# A nanobody against a bacterial ABM domain protein

The target is an ABM domain-containing protein from bacteria. The site is a mostly helical surface, edged by a strand, where charged and hydrophobic side chains mingle.

Target sequence: MTACFAVIFTSTRTEGDNGYAEAAERMDLLVREQPGFLGVESVRGADGVGITVSYWQSEAAILAWRQHPEHRLIQERGRLQWYSAFHTRVCKVEREYRFSL

Starting nanobody (VHH): EVQLLESGGGLVQPGGSLRLSCAASGFTEEEDIDSWVRQAPGKGPEWVSGIFSDGSYTYYARSVKGRFTISRDNSKNTLYLQMNSLRAEDTAVYYCARTLDDDDDLTYELPAFYRGQGTLVTVSS

Co-folded model of the target and the binder:
């Protein structure tokens, strides 16, 4: 078992960058330093709907990241400026299958 | 009853300075982050600055960085925003906001959040 937990963050962006790209770049650098971080995948459609899935060794690692001071400030900015809607799901990964040529 | 009360707004010329205050009262739970948010007429809210309850970390929107300074006086339970080099674009109603510390670490519920009534800052040419 390589990944234990996934956090699914679905959001809808408000109009304009408003410093979002710079903040997202900072968060990408910072999250890679977090204990228990396993990876992240992210996409955003032209309609502003985005999905980010992060992968973690434990729920404790997820909590520590949620409580990180810089991440909390970014969550505040998101609630106040960048997102018109979002939700988060915390999931346990029960099975994993891979395919590649 | 919890209350956040902003003061210090007013009319100022471009290039001038103002200091906003936000007095907090009635809170029984620990705060986590205090913020300043502004809203210009006909526009959505814009986050301006934030500070942690212990004063250890501050952050600023790019539009105000280098001109505005957030600070706290914990002995007076008061948040400040020093605004220098004001521009017409800074005209807005300024609100302080407080996010409380979430002691239940296993939920993803948003922490309790409060905003004051606001104070008007007008920068006129």
């Amino acid at each position: 078992m390589t990944a234990c937990f996934a956090v699914i963050f679905t959001s809808t962006r408000t109009e304009g960058d408003n410093g979002y790209a710079e903040a997202a770049e900072r968060m990408d650098l910072l999250v890679r330093e977090q204990p228990g971080f396993l990876g992240v995948e992210s996409v955003r459609g032209a309609d502003g709907v985005g999905i980010t899935v992060s992968y973690w060794q434990s729920e404790a690692a997820i909590l520590a990241w949620r409580q990180h001071p810089e991440h909390r400030l970014i969550q505040e900015r998101g609630r106040l400026q960048w997102y018109s809607a979002f939700h988060t799901r915390v999931c346990k990964v029960e099975r994993e299958y891979r395919f590649s040529l | 009853e919890v209350q956040l009360l902003e003061s210090g707004g007013g009319l100022v010329q471009p290039g001038g300075s103002l200091r906003l205050s936000c007095a907090a009262s009635g809170f029984t739970e620990e705060e986590d982050i205090d913020s300043w948010v502004r809203q210009a007429p006909g526009k959505g809210p814009e986050w301006v600055s934030g500070i942690f309850s212990d004063g250890s970390y501050t952050y600023y929107a790019r539009s105000v960085k280098g001109r505005f300074t957030i600070s706290r006086d914990n002995s007076k339970n008061t948040l400040y925003l020093q605004m220098n080099s004001l521009r017409a674009e800074d005209t807005a109603v300024y609100y302080c906001a407080r996010t409380l510390d979430d002691d239940d670490d296993l939920t993803y519920e948003l922490p309790a959040f409060y905003r004051g009534q606001g104070t008007l800052v007008t920068v006129s040419s």

All structures and outcomes here come from a prediction model, and real binding may differ. Residues are numbered sequentially along each chain, not by an antibody scheme. Every swap is made in the binder, on the best design so far, called the template. The starting design has no reliable pose on the target.

## CDR3 and its neighbouring loops

Mutant 1 changes serine 35 to arginine in CDR1 and tyrosine 108 to methionine in CDR3. If these swaps go ahead, the template is expected to remain the better binder. One adds a long cation and the other removes a ring, but neither design docks reliably, so contacts cannot explain the loss.

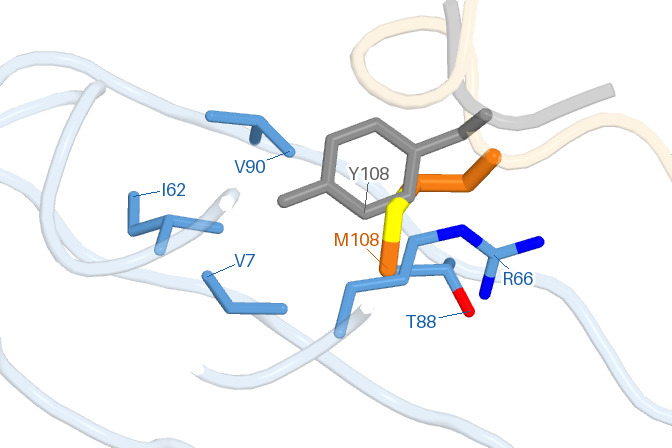
Tyrosine 108 to methionine, with the old side chain gray, the new one orange, and target residues including Ile62, Arg66 and Thr88 blue. These views use one predicted model apiece and draw its polar contacts as dashes; the description keeps to bonds found in a majority of the models.

Mutant 2 changes aspartate 32 to tryptophan, tyrosine 57 to valine and threonine 99 to histidine, one in each CDR. The model suggests that affinity ends up lower than before. Two small polar residues gain rings while CDR2 loses one. The pose stays uncertain, and the swaps are dropped.

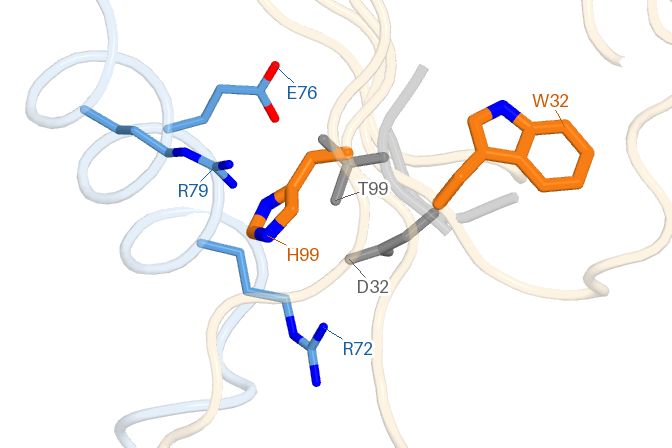
Threonine 99 to histidine and aspartate 32 to tryptophan, with target Arg72, Glu76 and Arg79.

For mutant 3, aspartate 105 to tyrosine and tyrosine 108 to histidine, predicted affinity is similar to the template's. CDR3 sheds a negative charge without finding a definite placement, and the template stays.

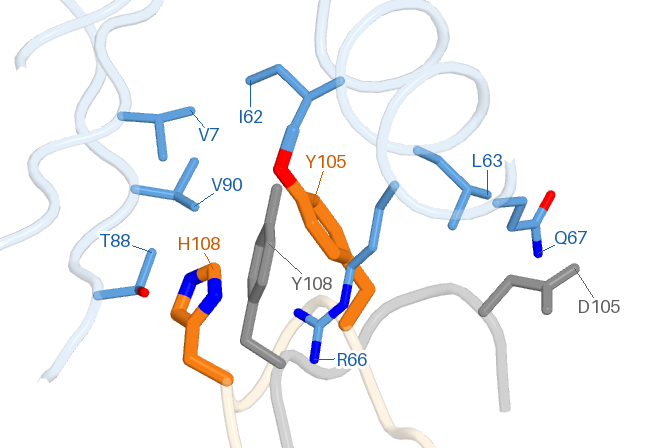
Tyrosine 108 to histidine and aspartate 105 to tyrosine, with target Leu63, Arg66 and Gln67.

Mutant 4 changes phenylalanine 52 to tyrosine and tyrosine 57 to phenylalanine in CDR2, plus leucine 110 to isoleucine in CDR3. As a result, computed affinity holds. Moving a hydroxyl and a branch point leaves the docking unresolved, and nothing is kept.

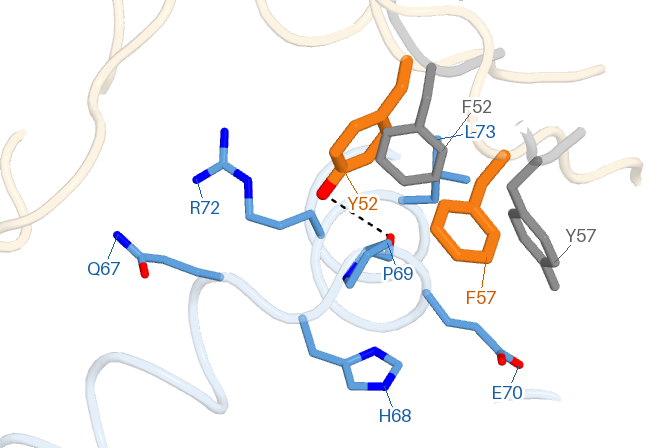
Phenylalanine 52 to tyrosine and tyrosine 57 to phenylalanine, with target Pro69, Glu70 and Leu73.

Mutant 5 changes aspartate 101 to tyrosine and proline 111 to valine, both in CDR3. Once they are made, the modelled interaction is strengthened. A credible pose appears, with Tyr101 hydrogen bonding to target Glu76 and Arg79, where aspartate may have been repelled by the glutamate. Val111 makes no lasting contact, though removing proline could free the loop's backbone. This mutant becomes the template.

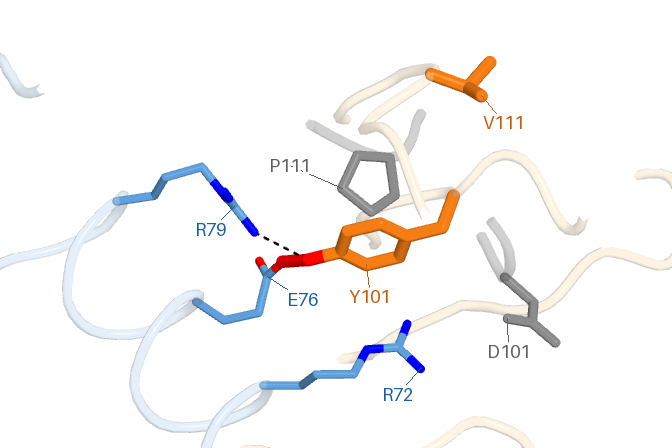
Aspartate 101 to tyrosine and proline 111 to valine, with target Arg72, Glu76 and Arg79.

Mutant 6 changes threonine 99 to asparagine and tyrosine 101 to asparagine. If both go ahead, the template is predicted to bind better. In the template, Thr99 and Tyr101 both hydrogen bond to target Glu76, whereas the mutant has no dependable pose. Asparagine can also donate hydrogen bonds, so reach and shape probably matter here.

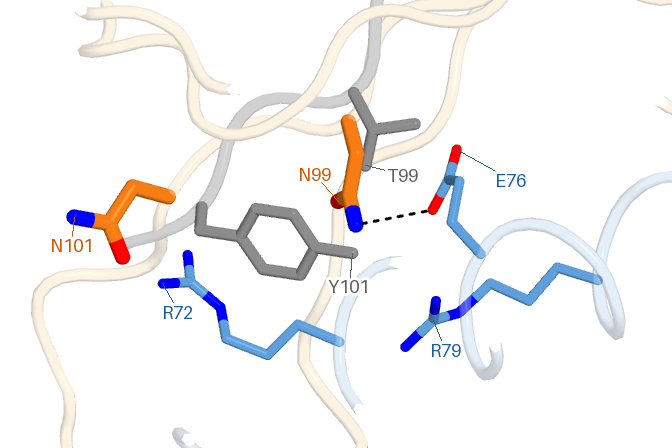
Threonine 99 and tyrosine 101 each to asparagine, with target Arg72, Glu76 and Arg79.

## Around target Arg72 and Leu73

Mutant 7 changes glutamate 31 to aspartate in CDR1 and phenylalanine 52 to isoleucine in CDR2. The model puts affinity far higher than before. Asp31 keeps the salt bridge to target Arg72 on a shorter side chain. Phe52 lies against target Pro69 and Arg72, while Ile52 meets Pro69 and Leu73, a hydrophobic pair that may suit a compact aliphatic group. Both swaps enter the template, and their contributions cannot be separated.

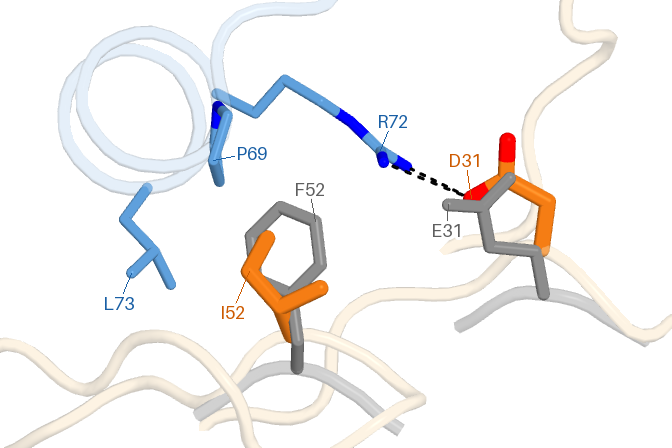
Phenylalanine 52 to isoleucine and glutamate 31 to aspartate, with target Pro69, Arg72 and Leu73.

For mutant 8, isoleucine 33 to valine, tyrosine 59 to methionine and tyrosine 101 to leucine, predicted affinity is lower than the template's. Val33 keeps the same partners. In CDR2, Met59 still covers target Leu73 and Ile74 but loses the packing and hydrogen bond with Arg77. Leu101 cannot replace tyrosine's hydrogen bonds to target Glu76 and Arg79, and the salt bridge to target Arg72 passes from binder Asp31 to Asp32. The missing hydroxyls are a plausible cause.

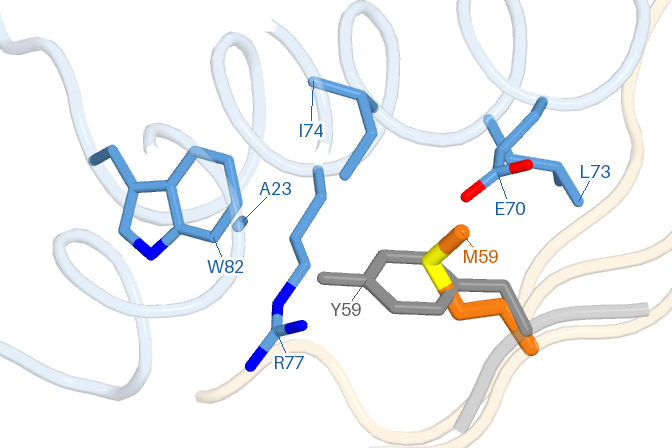
Tyrosine 59 to methionine, with target Leu73, Ile74 and Arg77.

Mutant 9 changes threonine 107 to asparagine and tyrosine 108 to histidine. As a result, expected affinity holds, and the template stays. Position 107 bonds to target Arg66 through the backbone, which either residue can offer. His108 remains against target Arg66 and trades Arg72 for Gln67, apparently an even exchange.

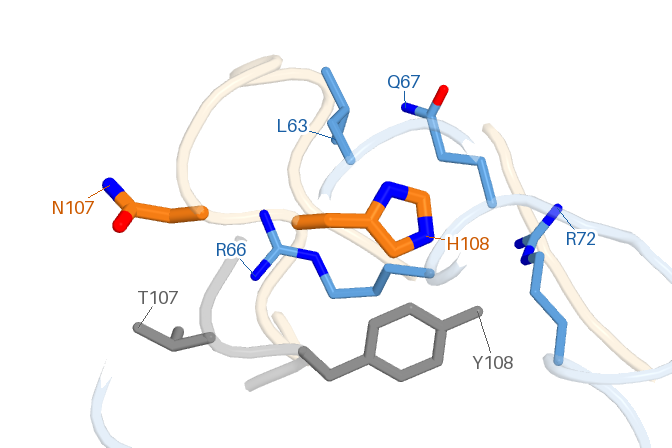
Tyrosine 108 to histidine and threonine 107 to asparagine, the old binder laid onto the new pose, with target Arg66, Gln67 and Arg72.

Mutant 10 changes isoleucine 52 to tyrosine and leucine 106 to alanine. Once they are made, the predicted interaction is severely undermined. Tyr52 adds a hydrogen bond to the backbone of target Pro69 and contact with Arg72, but binder Tyr57 leaves target Glu70. In CDR3, Leu106 grazes target Leu63 and Arg66, and alanine grazes only the former. The larger ring may displace CDR2, though the contacts do not clearly explain so large a loss.

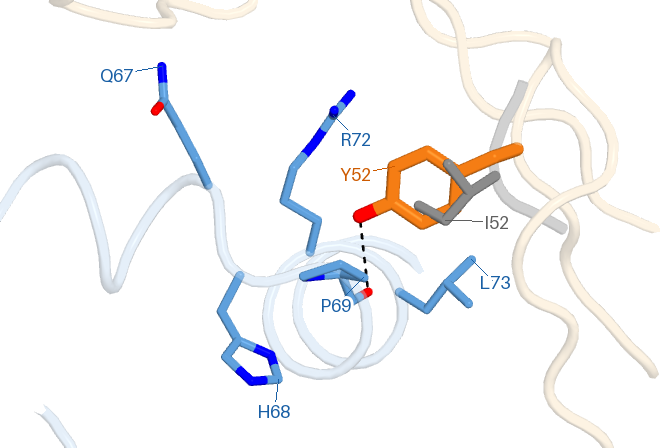
Isoleucine 52 to tyrosine, with target Pro69, Arg72 and Leu73.

Mutant 11 changes isoleucine 33 to aspartate and leucine 110 to glutamate. If these go ahead, the mutant is expected to match the template, which stays. Ile33 rests on target Arg72 and Glu76, whereas Asp33 takes over binder Asp31's salt bridge to that arginine. Glu110 loses leucine's contact with target Arg79. Target Glu76 gains a hydrogen bond from binder Ser35 and loses one from Tyr101, so gains and losses may cancel.

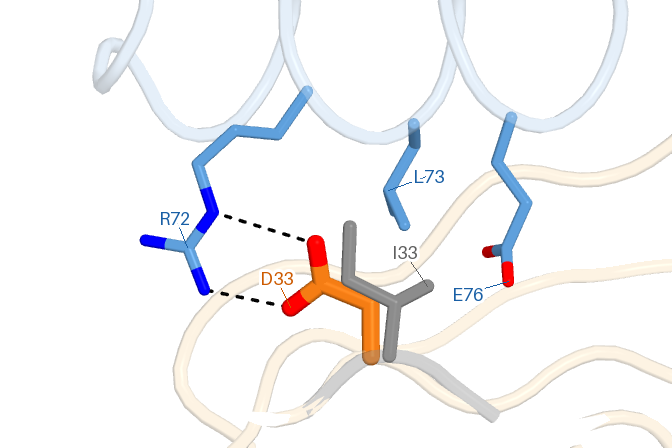
Isoleucine 33 to aspartate, with target Arg72, Leu73 and Glu76.

Mutant 12 changes isoleucine 52 to leucine, threonine 107 to asparagine and tyrosine 108 to aspartate. The model leaves affinity about where it was. Leu52 covers target Pro69 and Leu73 as isoleucine does, consistent with an aliphatic preference. Position 107 loses its backbone bond to target Arg66, while binder Asp108 replaces ring packing with a salt bridge to that arginine. The template is unchanged.

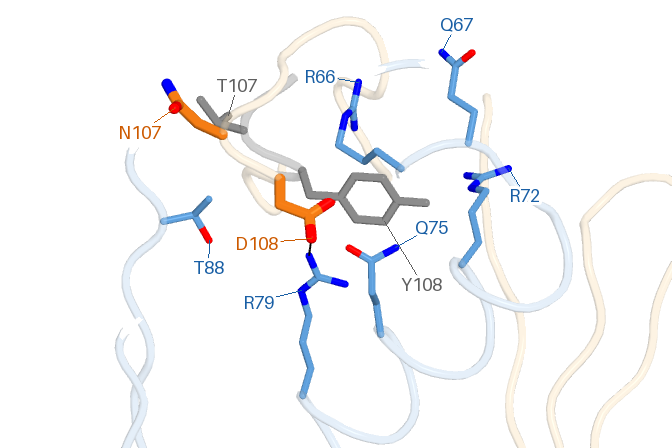
Tyrosine 108 to aspartate and threonine 107 to asparagine, with target Arg66, Gln67 and Arg72.

## The loop bases and the middle of CDR3

For mutant 13, glycine 50 to valine and tyrosine 108 to aspartate, predicted affinity is far below the template's. Gly50, at the base of CDR2, only brushes target Leu73, yet the mutant cannot be placed reliably. Since Asp108 is tolerated in mutant 12, suspicion falls on valine, which may crowd a spot with little room for a side chain.

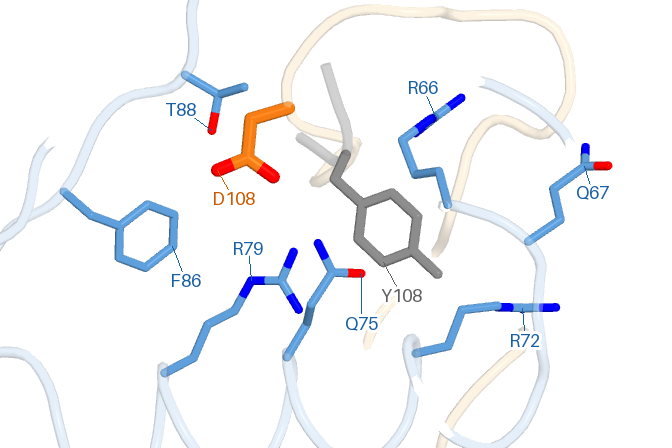
Tyrosine 108 to aspartate, with target Arg66, Arg72 and Gln75.

Mutant 14 changes serine 35 to threonine and tyrosine 101 to arginine. As a result, computed affinity decreases. Thr35 sits more closely against target Leu80, but Arg101 gives up the hydrogen bonds to target Glu76 and Arg79 and brings a positive charge near target Arg72. That arginine also leaves binder Tyr108 and switches from Asp31 to Asp32. Repulsion and lost bonds likely outweigh the added packing.

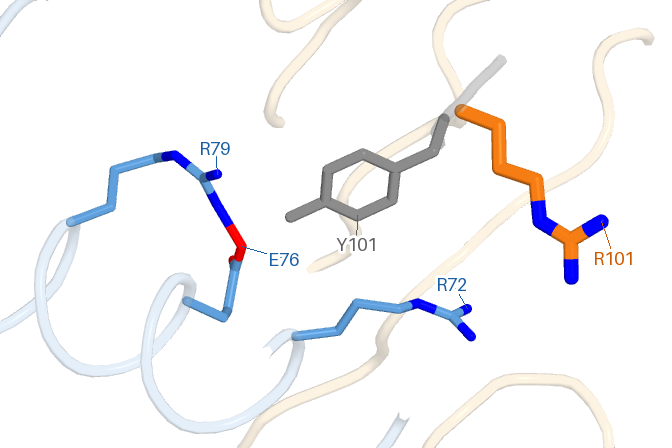
Tyrosine 101 to arginine, with target Arg72, Glu76 and Arg79.

Mutant 15 changes serine 35 to arginine and tyrosine 57 to phenylalanine. With both made, the modelled interaction is greatly weakened, and no trustworthy pose remains. In the template, Ser35 skims target Glu76 and Leu80, and Tyr57 lies on target Pro69 and Glu70. Phenylalanine preserves the ring, so the bulky arginine, also present in mutant 1, is the likelier cause.

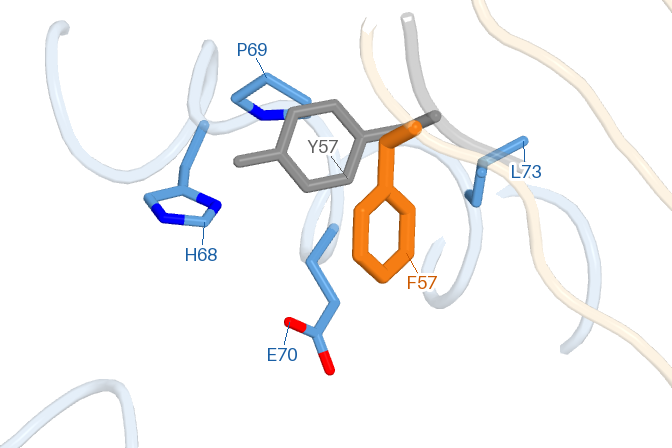
Tyrosine 57 to phenylalanine, with target Pro69, Glu70 and Leu73.

Mutant 16 changes tyrosine 59 to isoleucine and tyrosine 108 to glutamate. If they go ahead, the template is predicted to remain the better binder. Ile59 keeps target Leu73 and Ile74 but loses Arg77, as methionine does. Glu108 moves from target Arg66 and Arg72 to Gln75 and Arg79, and the CDR3 backbone gains bonds to target Arg66. These gains seem not to repay the loss of the two tyrosines.

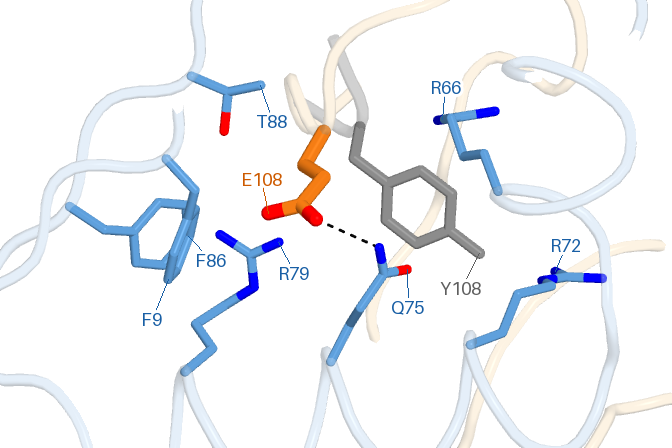
Tyrosine 108 to glutamate, with target Arg66, Gln75 and Arg79.

Mutant 17 changes serine 35 to glycine, aspartate 103 to tyrosine and tyrosine 108 to aspartate. The model suggests much lower affinity, and the docking becomes uncertain. The template's contacts explain little, since Ser35 is marginal and Asp103 has no stable partner. Glycine may loosen the base of CDR1, or Tyr103 may reshape CDR3.

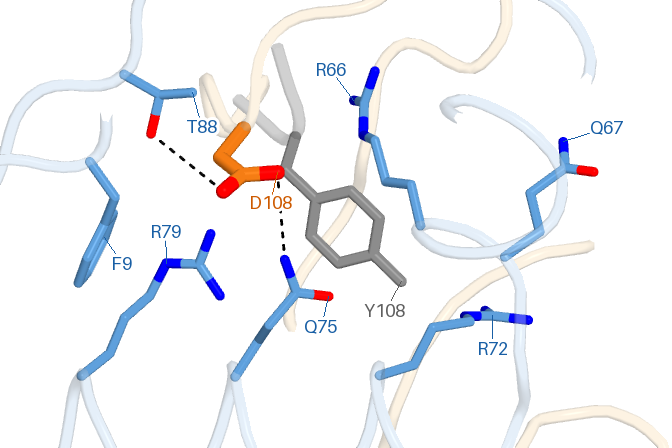
Tyrosine 108 to aspartate, with target Arg66, Arg72 and Arg79.

For mutant 18, threonine 58 to serine in CDR2 with threonine 99 to serine and alanine 112 to lysine in CDR3, predicted affinity is higher than the template's. Ser99 keeps the hydrogen bond to target Glu76 without threonine's packing. Position 58 still only grazes target Leu73, and position 112 still has no regular partner. Elsewhere, Leu106 settles against target Glu59 and Ile62, and Tyr57 reaches target Leu73, while Val37 leaves target Leu80 and Thr107 loses its bond to target Arg66. The benefit may come indirectly from reseating the loops. All three swaps are kept.

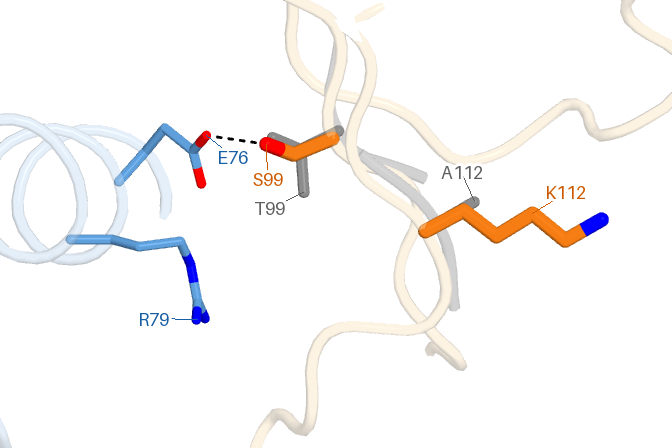
Threonine 99 to serine and alanine 112 to lysine, with target Glu76 and Arg79.

## The whole interface

Mutant 18 is the best design overall, with a confidently modelled interface and predicted binding far better than the start. It carries Asp31, Ile52, Ser58, Ser99, Tyr101, Val111 and Lys112.

Final sequence: EVQLLESGGGLVQPGGSLRLSCAASGFTEEDDIDSWVRQAPGKGPEWVSGIISDGSYSYYARSVKGRFTISRDNSKNTLYLQMNSLRAEDTAVYYCARSLYDDDDLTYELVKFYRGQGTLVTVSS

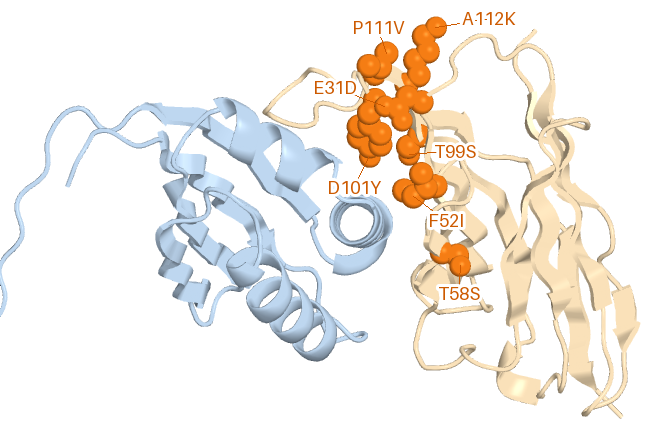
The final complex, with the target pale blue, the binder pale orange and side chains that differ from the start as orange spheres.

The predictions favor a binder that follows the target's helical surface from Pro69 to Leu80, covering hydrophobic patches and pairing with the charges between them. They favor tyrosine at 101 for target Glu76 and Arg79, a small hydroxyl residue at 99 for the same glutamate, and tyrosine at 59 for target Leu73, Ile74 and Arg77. Isoleucine or leucine at 52 suits target Pro69 and Leu73, alongside the ring of binder Tyr57, and an acidic CDR1 residue pairs with target Arg72.

Around this core, the CDR3 backbone bonds to target Arg66, and Leu106 covers target Ile62, Leu63 and Val90. Binder Trp47 and Phe113 rest on target Leu80, and framework Arg62 pairs with target Glu22, though no swap tests these three. Position 108 can accept histidine or aspartate in some combinations.

The predictions disfavor aliphatic replacements for Tyr59, asparagine, leucine or arginine in place of Tyr101, an aromatic ring at 52, added bulk at Gly50 and departures from Ser35. Every mutant combines swaps, so each of these preferences remains an inference.